Mutating a minibinder against a DUF302 protein

The target is a DUF302 domain-containing protein from Mycobacteriaceae.

Target sequence: MMLAIRRVTVTSDHSFDGVVAAVYAGLGRISNFGAALADWLSAADRESFDAAVRPLTGPSGLIEFLSLDHGAAVTVRYPDRGYRLLRIIAGNPVTMSKMTVTTPDAGSYAPVTILVAERPHGVTLSYDRVASAIAPYGSAEASAVAETLDDAVLTLLHDAAG

Starting minibinder: MVVLVASLTKEELKAFMRFFGLDPDAVDLDDLEDSDDNYEEQYILQFEFDGKNYQLTIAKKGDRFVIELKRLN

Predicted starting complex, target first:
Amino acid sequence: MMLAIRRVTVTSDHSFDGVVAAVYAGLGRISNFGAALADWLSAADRESFDAAVRPLTGPSGLIEFLSLDHGAAVTVRYPDRGYRLLRIIAGNPVTMSKMTVTTPDAGSYAPVTILVAERPHGVTLSYDRVASAIAPYGSAEASAVAETLDDAVLTLLHDAAG
Amino acid sequence: MVVLVASLTKEELKAFMRFFGLDPDAVDLDDLEDSDDNYEEQYILQFEFDGKNYQLTIAKKGDRFVIELKRLN
């Protein structure tokens, strides 16, 4: 089956820093990822696992795991070509497990990437729909979870764009 | 290298995909959101045809589909 990725790009008139702040406002944060991971992996059952994860989520239901300031790296290597570019890696291990329980390969697409980029005509937020990436594996259950995840991400992007 | 940019009807796009050996059912053209100045949604497909690697992008603009076919090697 051919893989056909559905990419969404939202453009904002707001500043790069303003858009990024709005994205982070929709995400939960973890001060110590190793400790959080140990906590939810030590849970006795699904209910306890979910209870450990739930307080870490933001208004989107998602958690920021890592942010990679690609723009800073580009600026160091190419100082006369600098621009803002940030890759935010976000997700929810409860959501991930609901997909991977039937579809292990869905693990390559969770957590998700949100890319925020400074462009000549605005700031863009882009995202590849997980449902499109895992559609070839043929699990209706995993696809339904992925669609719910995609909806949460797109709501976050639209809210952040203003 | 960009090989083609075109605006196609749904049936023309399906025929184009079949020519390259792509399954039109691999994409949900009816569900694709309409693109405008502030919102773009597109399918991105990479495939091999006649020994070359290609990328096809498909975006919806009203009742038509704007495509770009690009050769990667």

Every structure here is a prediction, and every effect on binding is computed from those models rather than measured.

Round 1 tries Q46V in the binder's second strand, where the glutamine has no consistent contact with the target. Relative to the reference, meaning the best design so far, Q46V is predicted to disfavor complex formation, so Q46 stays. The valine only grazes target M2 and L3, which does not explain the loss.

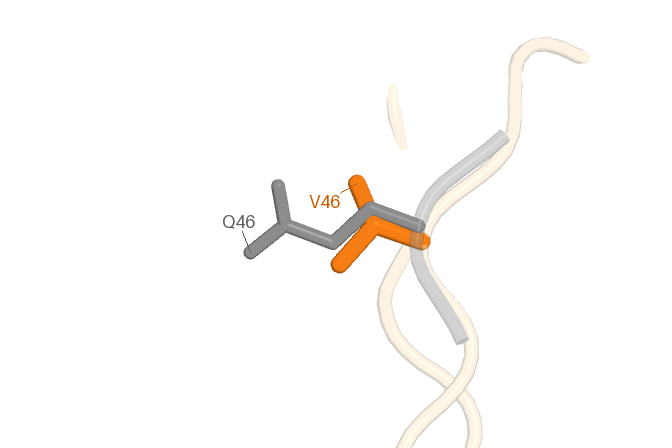
Q46V, with the old side chain gray and the new one orange; target residues are blue in these close-ups, though none is near enough to appear here. Throughout, dashed lines are the polar contacts of just the one model drawn; only those that persist from model to model count as bonds in the text.

Round 2 tries E41R on the same strand. The glutamate forms salt bridges with target R6 and R129 and rests against target V8. Following E41R, the binder is expected to bind far less tightly, and the mutation is dropped. The model cannot place this variant on the target with confidence. The likely cause is repulsion, since a positive side chain now takes a spot beside two target arginines.

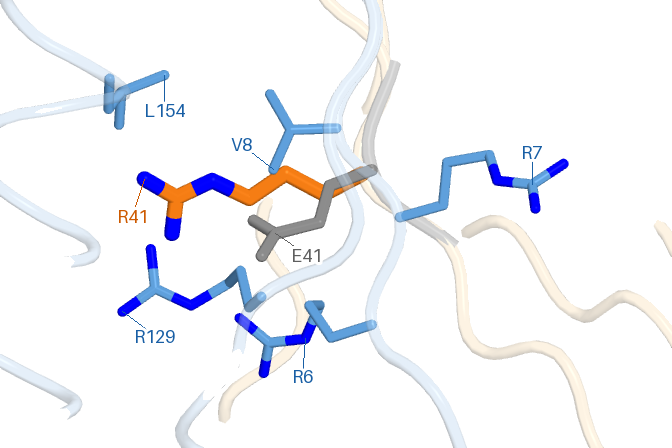
E41R with target R6, R7, V8, R129 and L154.

Round 3 moves next door with E40D. The glutamate's backbone hydrogen-bonds to the backbone of target T9. Carrying E40D, the binder is predicted to bind like the reference, which keeps E40. Aspartate makes the same bond, probably because a link between main chains depends little on side-chain length.

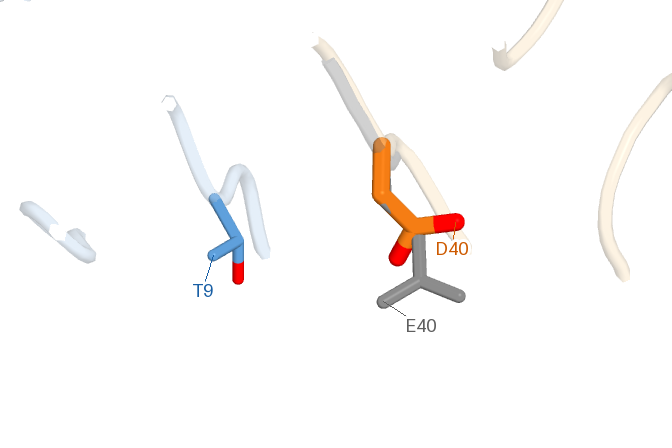
E40D beside target T9.

Round 4 tests L45F, further along the strand, where leucine lies against target M2 and A4. In the prediction, the binder bearing L45F sticks to the target less well than the reference, so the leucine stays. Phenylalanine touches the same residues. Its larger, rigid ring may be harder to accommodate, and it finds no new partner in return.

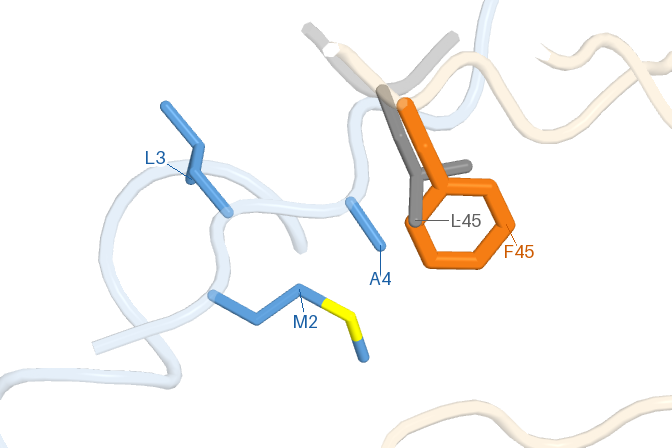
L45F with target M2, L3 and A4.

Round 5 tries E41D, shortening the acid that pairs with target R6 and R129 and touches V8. Relative to the reference, E41D is predicted to favor complex formation, and it is carried forward. Aspartate keeps the salt bridge to R6 but gives up the other contacts in this model. Elsewhere, binder Q46 gains a backbone hydrogen bond with target L3, while binder Y43 loses touch with target A4. One reading is that the shorter acid lets the strand settle differently and pair with the target over a longer stretch.

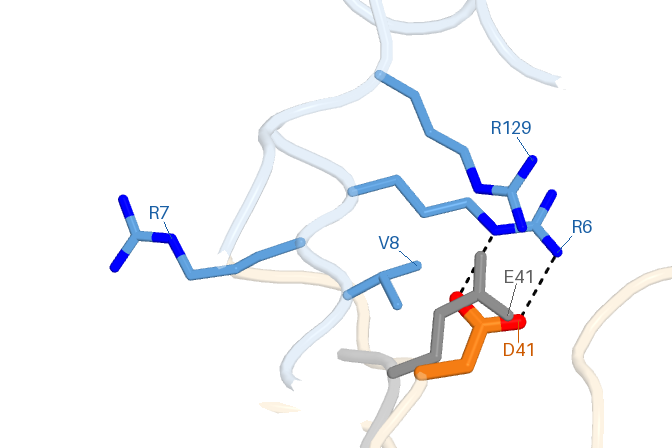
E41D with target R6, R7, V8 and R129.

Round 6 tests Y43W, at a strand tyrosine that now leans only on target R6. Following Y43W, the binder is expected to bind more tightly, and this design becomes the reference. Tryptophan keeps the R6 contact and also reaches target A4, I5 and S132. Its broader ring system plausibly covers more of this patch, spanning from the target's strand to a nearby helix.

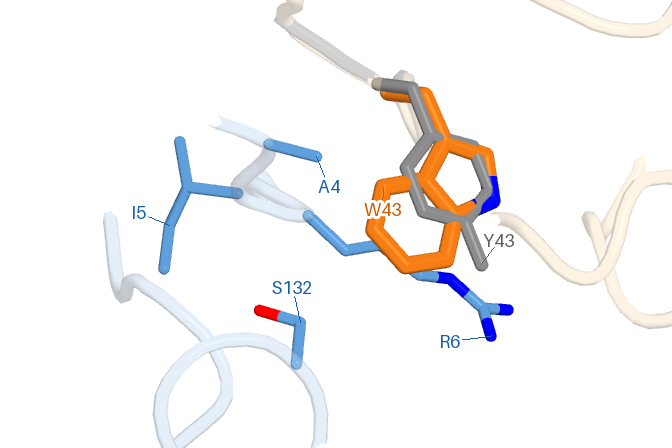
Y43W with target A4, I5, R6 and S132.

Round 7 tries L45V, trimming the leucine that contacts target M2 and A4. Carrying L45V, the binder is modelled as binding about like the reference, which is unchanged. Valine still touches M2 but no longer reaches A4. Either that contact is worth little, or valine's natural preference for strands makes up for it.

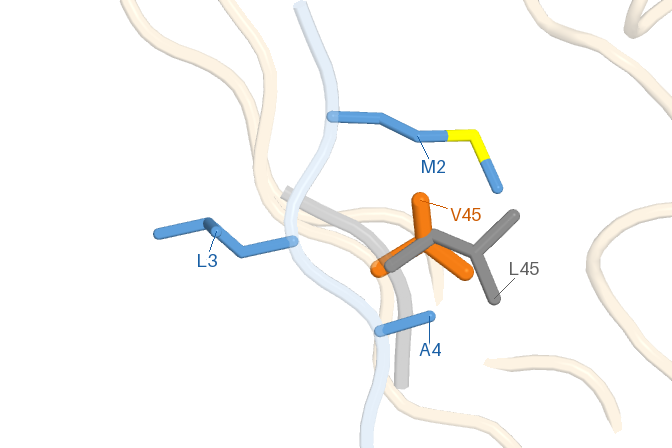
L45V with target M2, L3 and A4.

Round 8 makes F16L in the binder's first helix, at a residue with no lasting target contact. The binder bearing F16L is predicted to stick about as well as the reference, and F16 stays. Leucine does not engage the target either, which fits the lack of an effect.

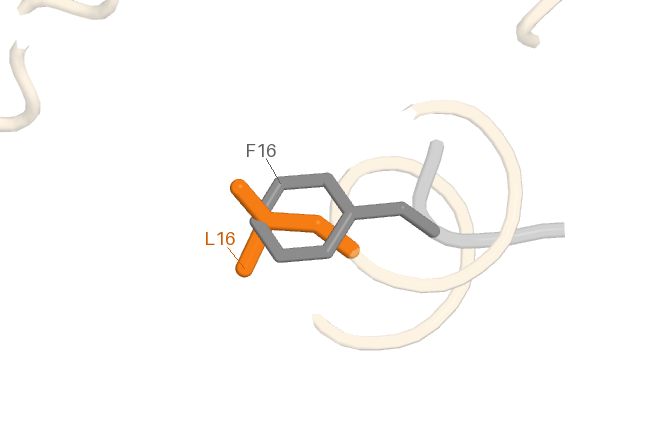
F16L, with no target residue near enough to be shown.

Round 9 combines D36N+E40I+L45V. Binder D36 sits in a loop without a regular target partner, E40 pairs through its backbone with target T9, and L45 touches target M2 and A4. Relative to the reference, the combination is computed to favor complex formation, and all three mutations are kept.

N36 still has no target partner, I40 keeps the bond to T9, and V45 touches only M2, so the contacts offer no clear explanation. Isoleucine and valine may steady the strand, and removing two negative charges may matter too. L45V alone is about neutral and the other two are not tested separately, so no single mutation can take the credit.

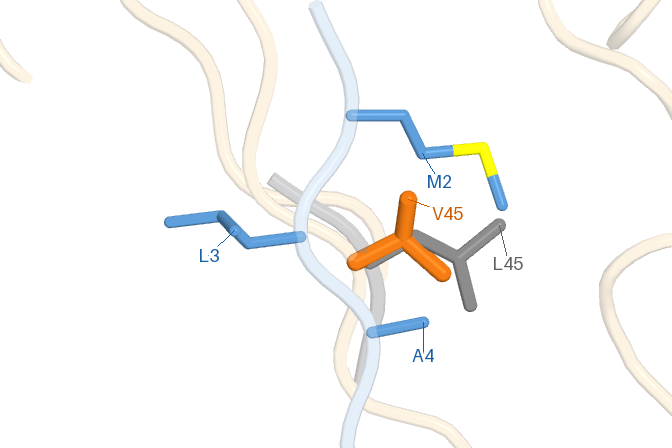
The L45V mutation of this round, with target M2, L3 and A4.

Round 10 tries Y39V at the start of the second strand, where tyrosine lies across target V8, V10 and H158. Following Y39V, the binder is expected to bind about as tightly as the reference, which retains Y39. Valine keeps only the H158 contact. The ring's wider reach appears dispensable, or is offset by a residue well suited to a strand.

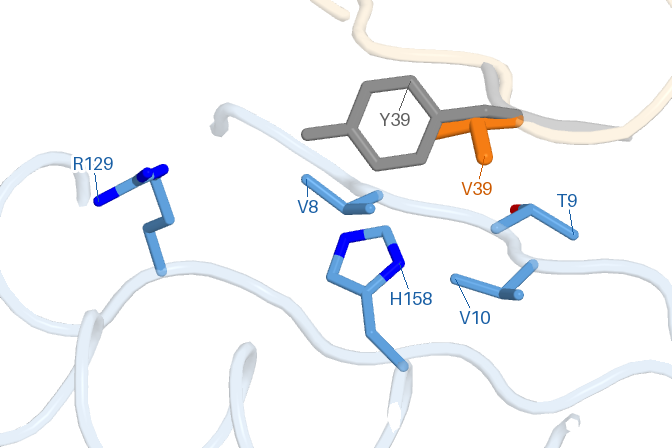
Y39V with target V8, T9, V10, R129 and H158.

Round 11 tests D37A, at a loop aspartate that just brushes target T11. Carrying D37A, the binder is predicted to bind much like the reference, and the mutation is not kept. Alanine brushes T11 just as lightly, suggesting that the acid adds little to the interface.

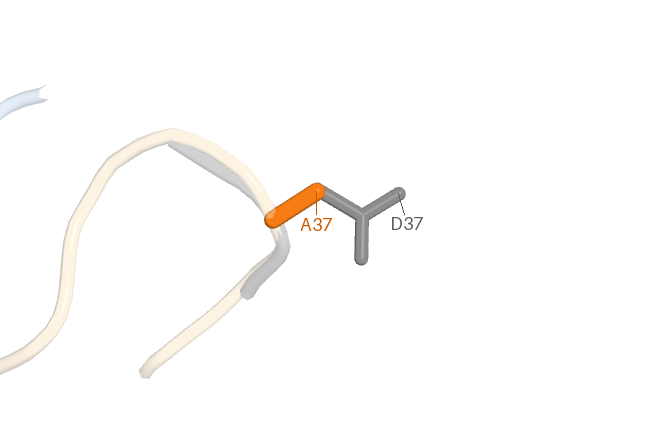
D37A, with no target residue close enough to draw.

Round 12 tries I44W. This strand isoleucine shares a backbone hydrogen bond with target I5 and rests against target R7. The binder bearing I44W is modelled as sticking less well than the reference, so I44 stays. Tryptophan keeps both interactions, leaving the cause uncertain. It may be too bulky beside R7, or support the strand less well than beta-branched isoleucine.

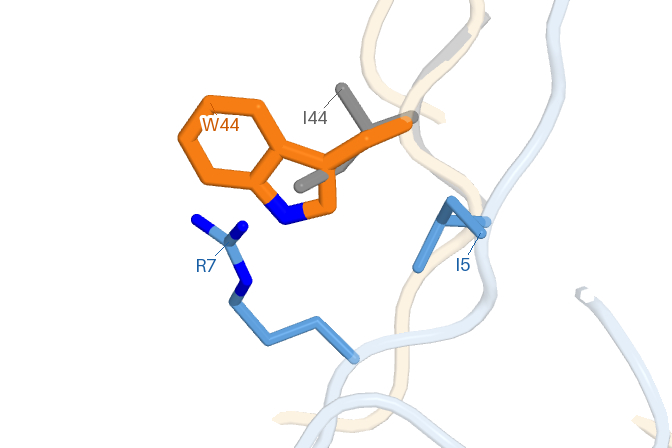
I44W with target I5 and R7.

Round 13 tests F47E, at a strand phenylalanine in only glancing contact with target M1 and M2. Relative to the reference, F47E is predicted to disfavor complex formation, and it is set aside. Yet glutamate lies against both methionines and hydrogen-bonds to their backbone. Those gains may not repay the cost of putting a charge among nonpolar side chains, or the phenylalanine may help support the binder's own fold.

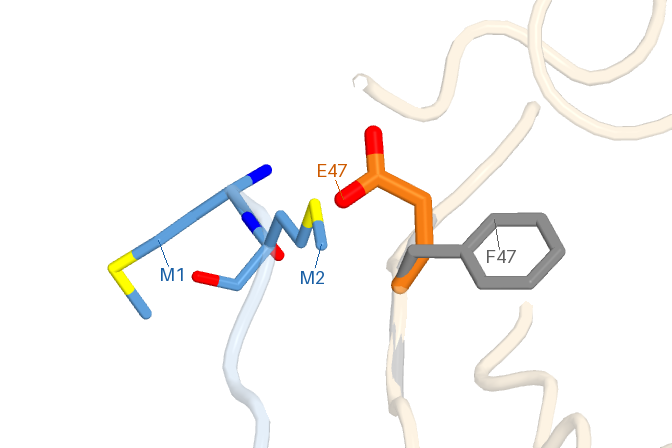
F47E with target M1 and M2.

Round 14 tries D41M. In the current reference, the aspartate forms a salt bridge with target R6 and also touches target V8. Following D41M, the binder is expected to bind less tightly, so D41 remains. Methionine lies against R6 and V8 but cannot form a salt bridge. Nonpolar contact seems a poor substitute for the charge pair.

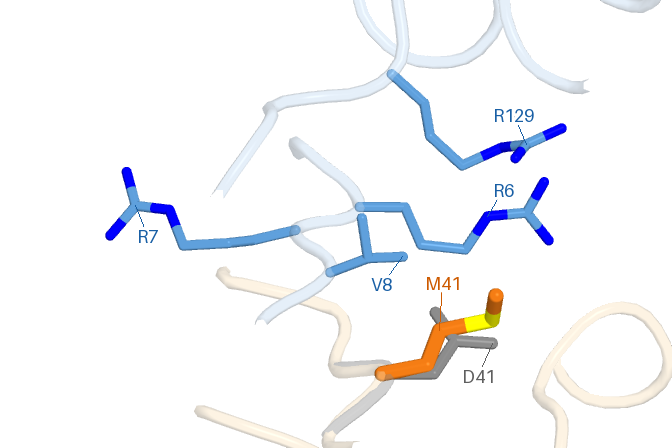
D41M with target R6, R7, V8 and R129.

Round 15 combines M1S+K10E+D41E. Binder M1, in the first strand, and K10, in the first helix, have no stable target contacts, while D41 meets target R6 and V8. Carrying these mutations, the binder is predicted to bind worse than the reference, and none is kept.

Binder S1 and E10 stay out of the interface. E41 touches target R6 and V8 and forms salt bridges with R6 and R129, but binder D31 loses its own salt bridge to R6. The longer acid may disturb the way R6 is shared. That would agree with the preference for aspartate in round 5, though the other two mutations could contribute.

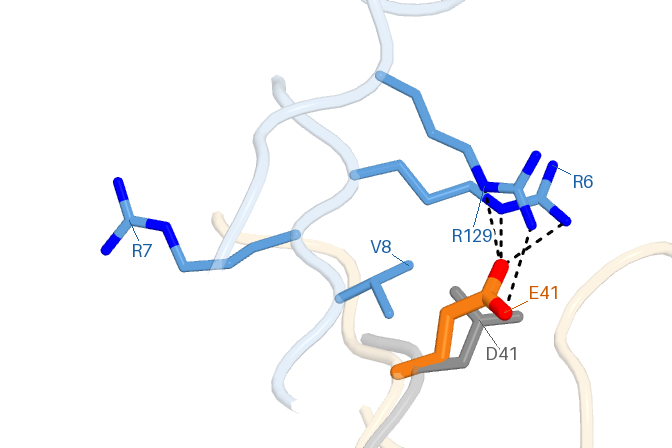
The D41E mutation of this round, with target R6, R7, V8 and R129.

Round 16 tries D37Q, returning to the loop residue that skims target T11. The binder bearing D37Q is computed to stick about as well as the reference, which keeps D37. Glutamine makes the same faint contact. With aspartate, alanine and glutamine all faring alike, this position looks tolerant.

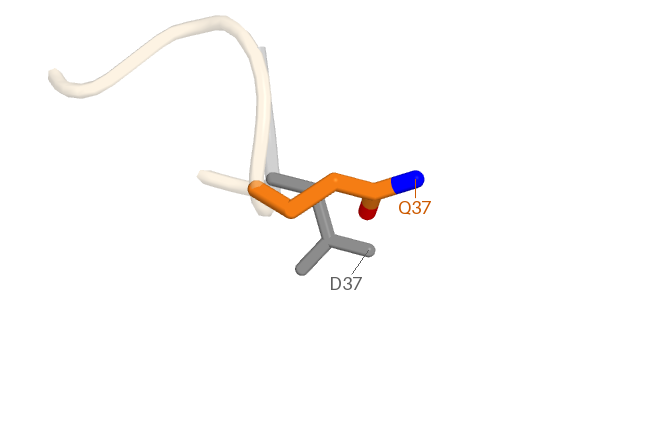
D37Q, with no target residue near enough to appear.

Round 17 tests D41V, replacing the aspartate that pairs with target R6 and touches target V8. Relative to the reference, D41V is predicted to strongly disfavor complex formation, and it is discarded. Valine holds on to V8 alone. Binder L32 also loses its contact with target R6, although binder Y39 picks up one with target L154. Valine offers R6 neither a negative charge nor the long side chain of methionine, which may be why the loss is so large.

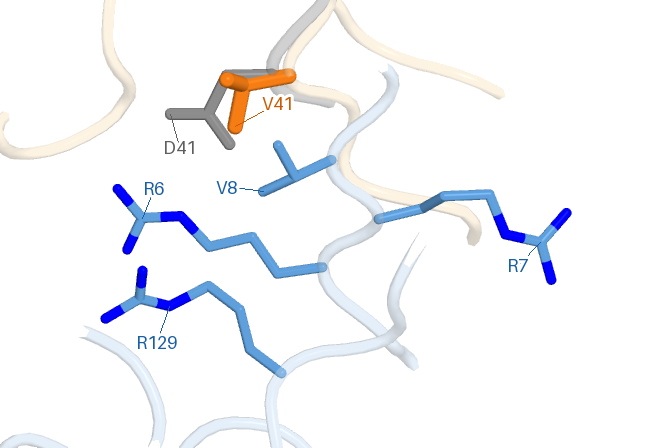
D41V with target R6, R7, V8 and R129.

Round 18 tries N38D, at a loop asparagine whose backbone hydrogen-bonds to that of target T11. Following N38D, the binder is expected to bind about as tightly as the reference, and N38 stays. Aspartate preserves the bond, presumably because it has a similar shape and the interaction runs through the main chain.

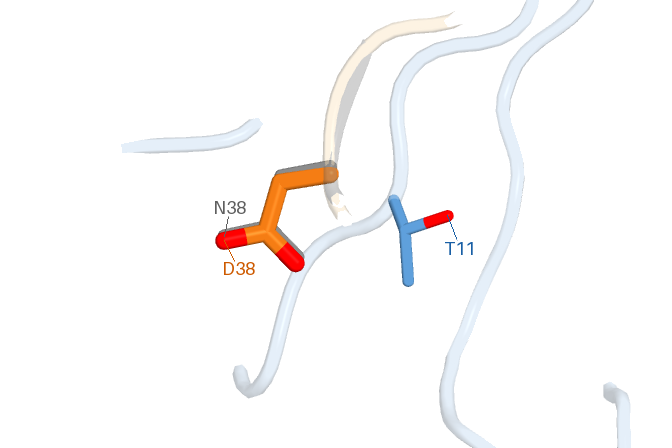
N38D beside target T11.

The best design overall is the one from round 9, which carries D36N+E40I+E41D+Y43W+L45V relative to the start. It is predicted to bind far better than the starting design, and its interface is modelled with confidence.

Final sequence: MVVLVASLTKEELKAFMRFFGLDPDAVDLDDLEDSNDNYIDQWIVQFEFDGKNYQLTIAKKGDRFVIELKRLN

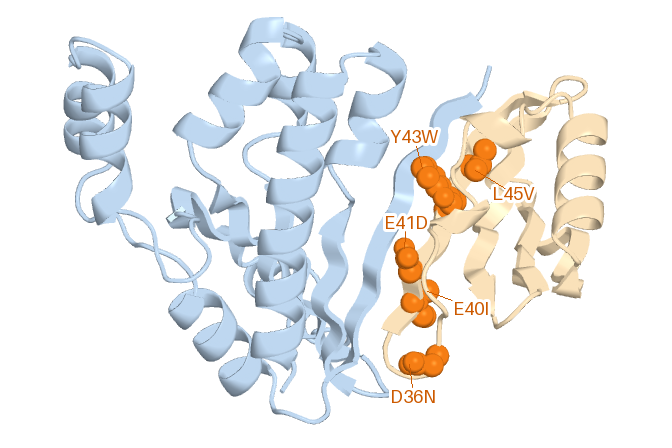
The final complex, with the target pale blue, the binder pale orange and the side chains that differ from the start as orange spheres.

What the predictions favor against this target is a binder strand running antiparallel to the target's N-terminal strand. Binder N38, I40, Q42, I44 and Q46 make backbone hydrogen bonds with target T11, T9, R7, I5 and L3, respectively. Loops add support: binder D31 and L32 engage target R6, binder E33 forms a salt bridge with target R129, and binder L22 touches target M2.

Among the binder's side chains, the models favor a short acid at 41 to pair with target R6, and a broad aromatic, tryptophan, at 43 to cover target A4, I5, R6 and S132. They prefer aliphatic residues further along, with isoleucine at 44 and valine or leucine at 45. Isoleucine at 40 and asparagine at 36 are supported only as part of a combination. Positions 16, 37, 38 and 39 tolerate the substitutions tried.

The predictions argue most strongly against arginine or valine at binder position 41, where methionine and the longer acid glutamate also fall short of aspartate. They likewise disfavor tryptophan at 44, phenylalanine at 45, valine at 46 and glutamate at 47, even where those residues keep or add contacts with the target.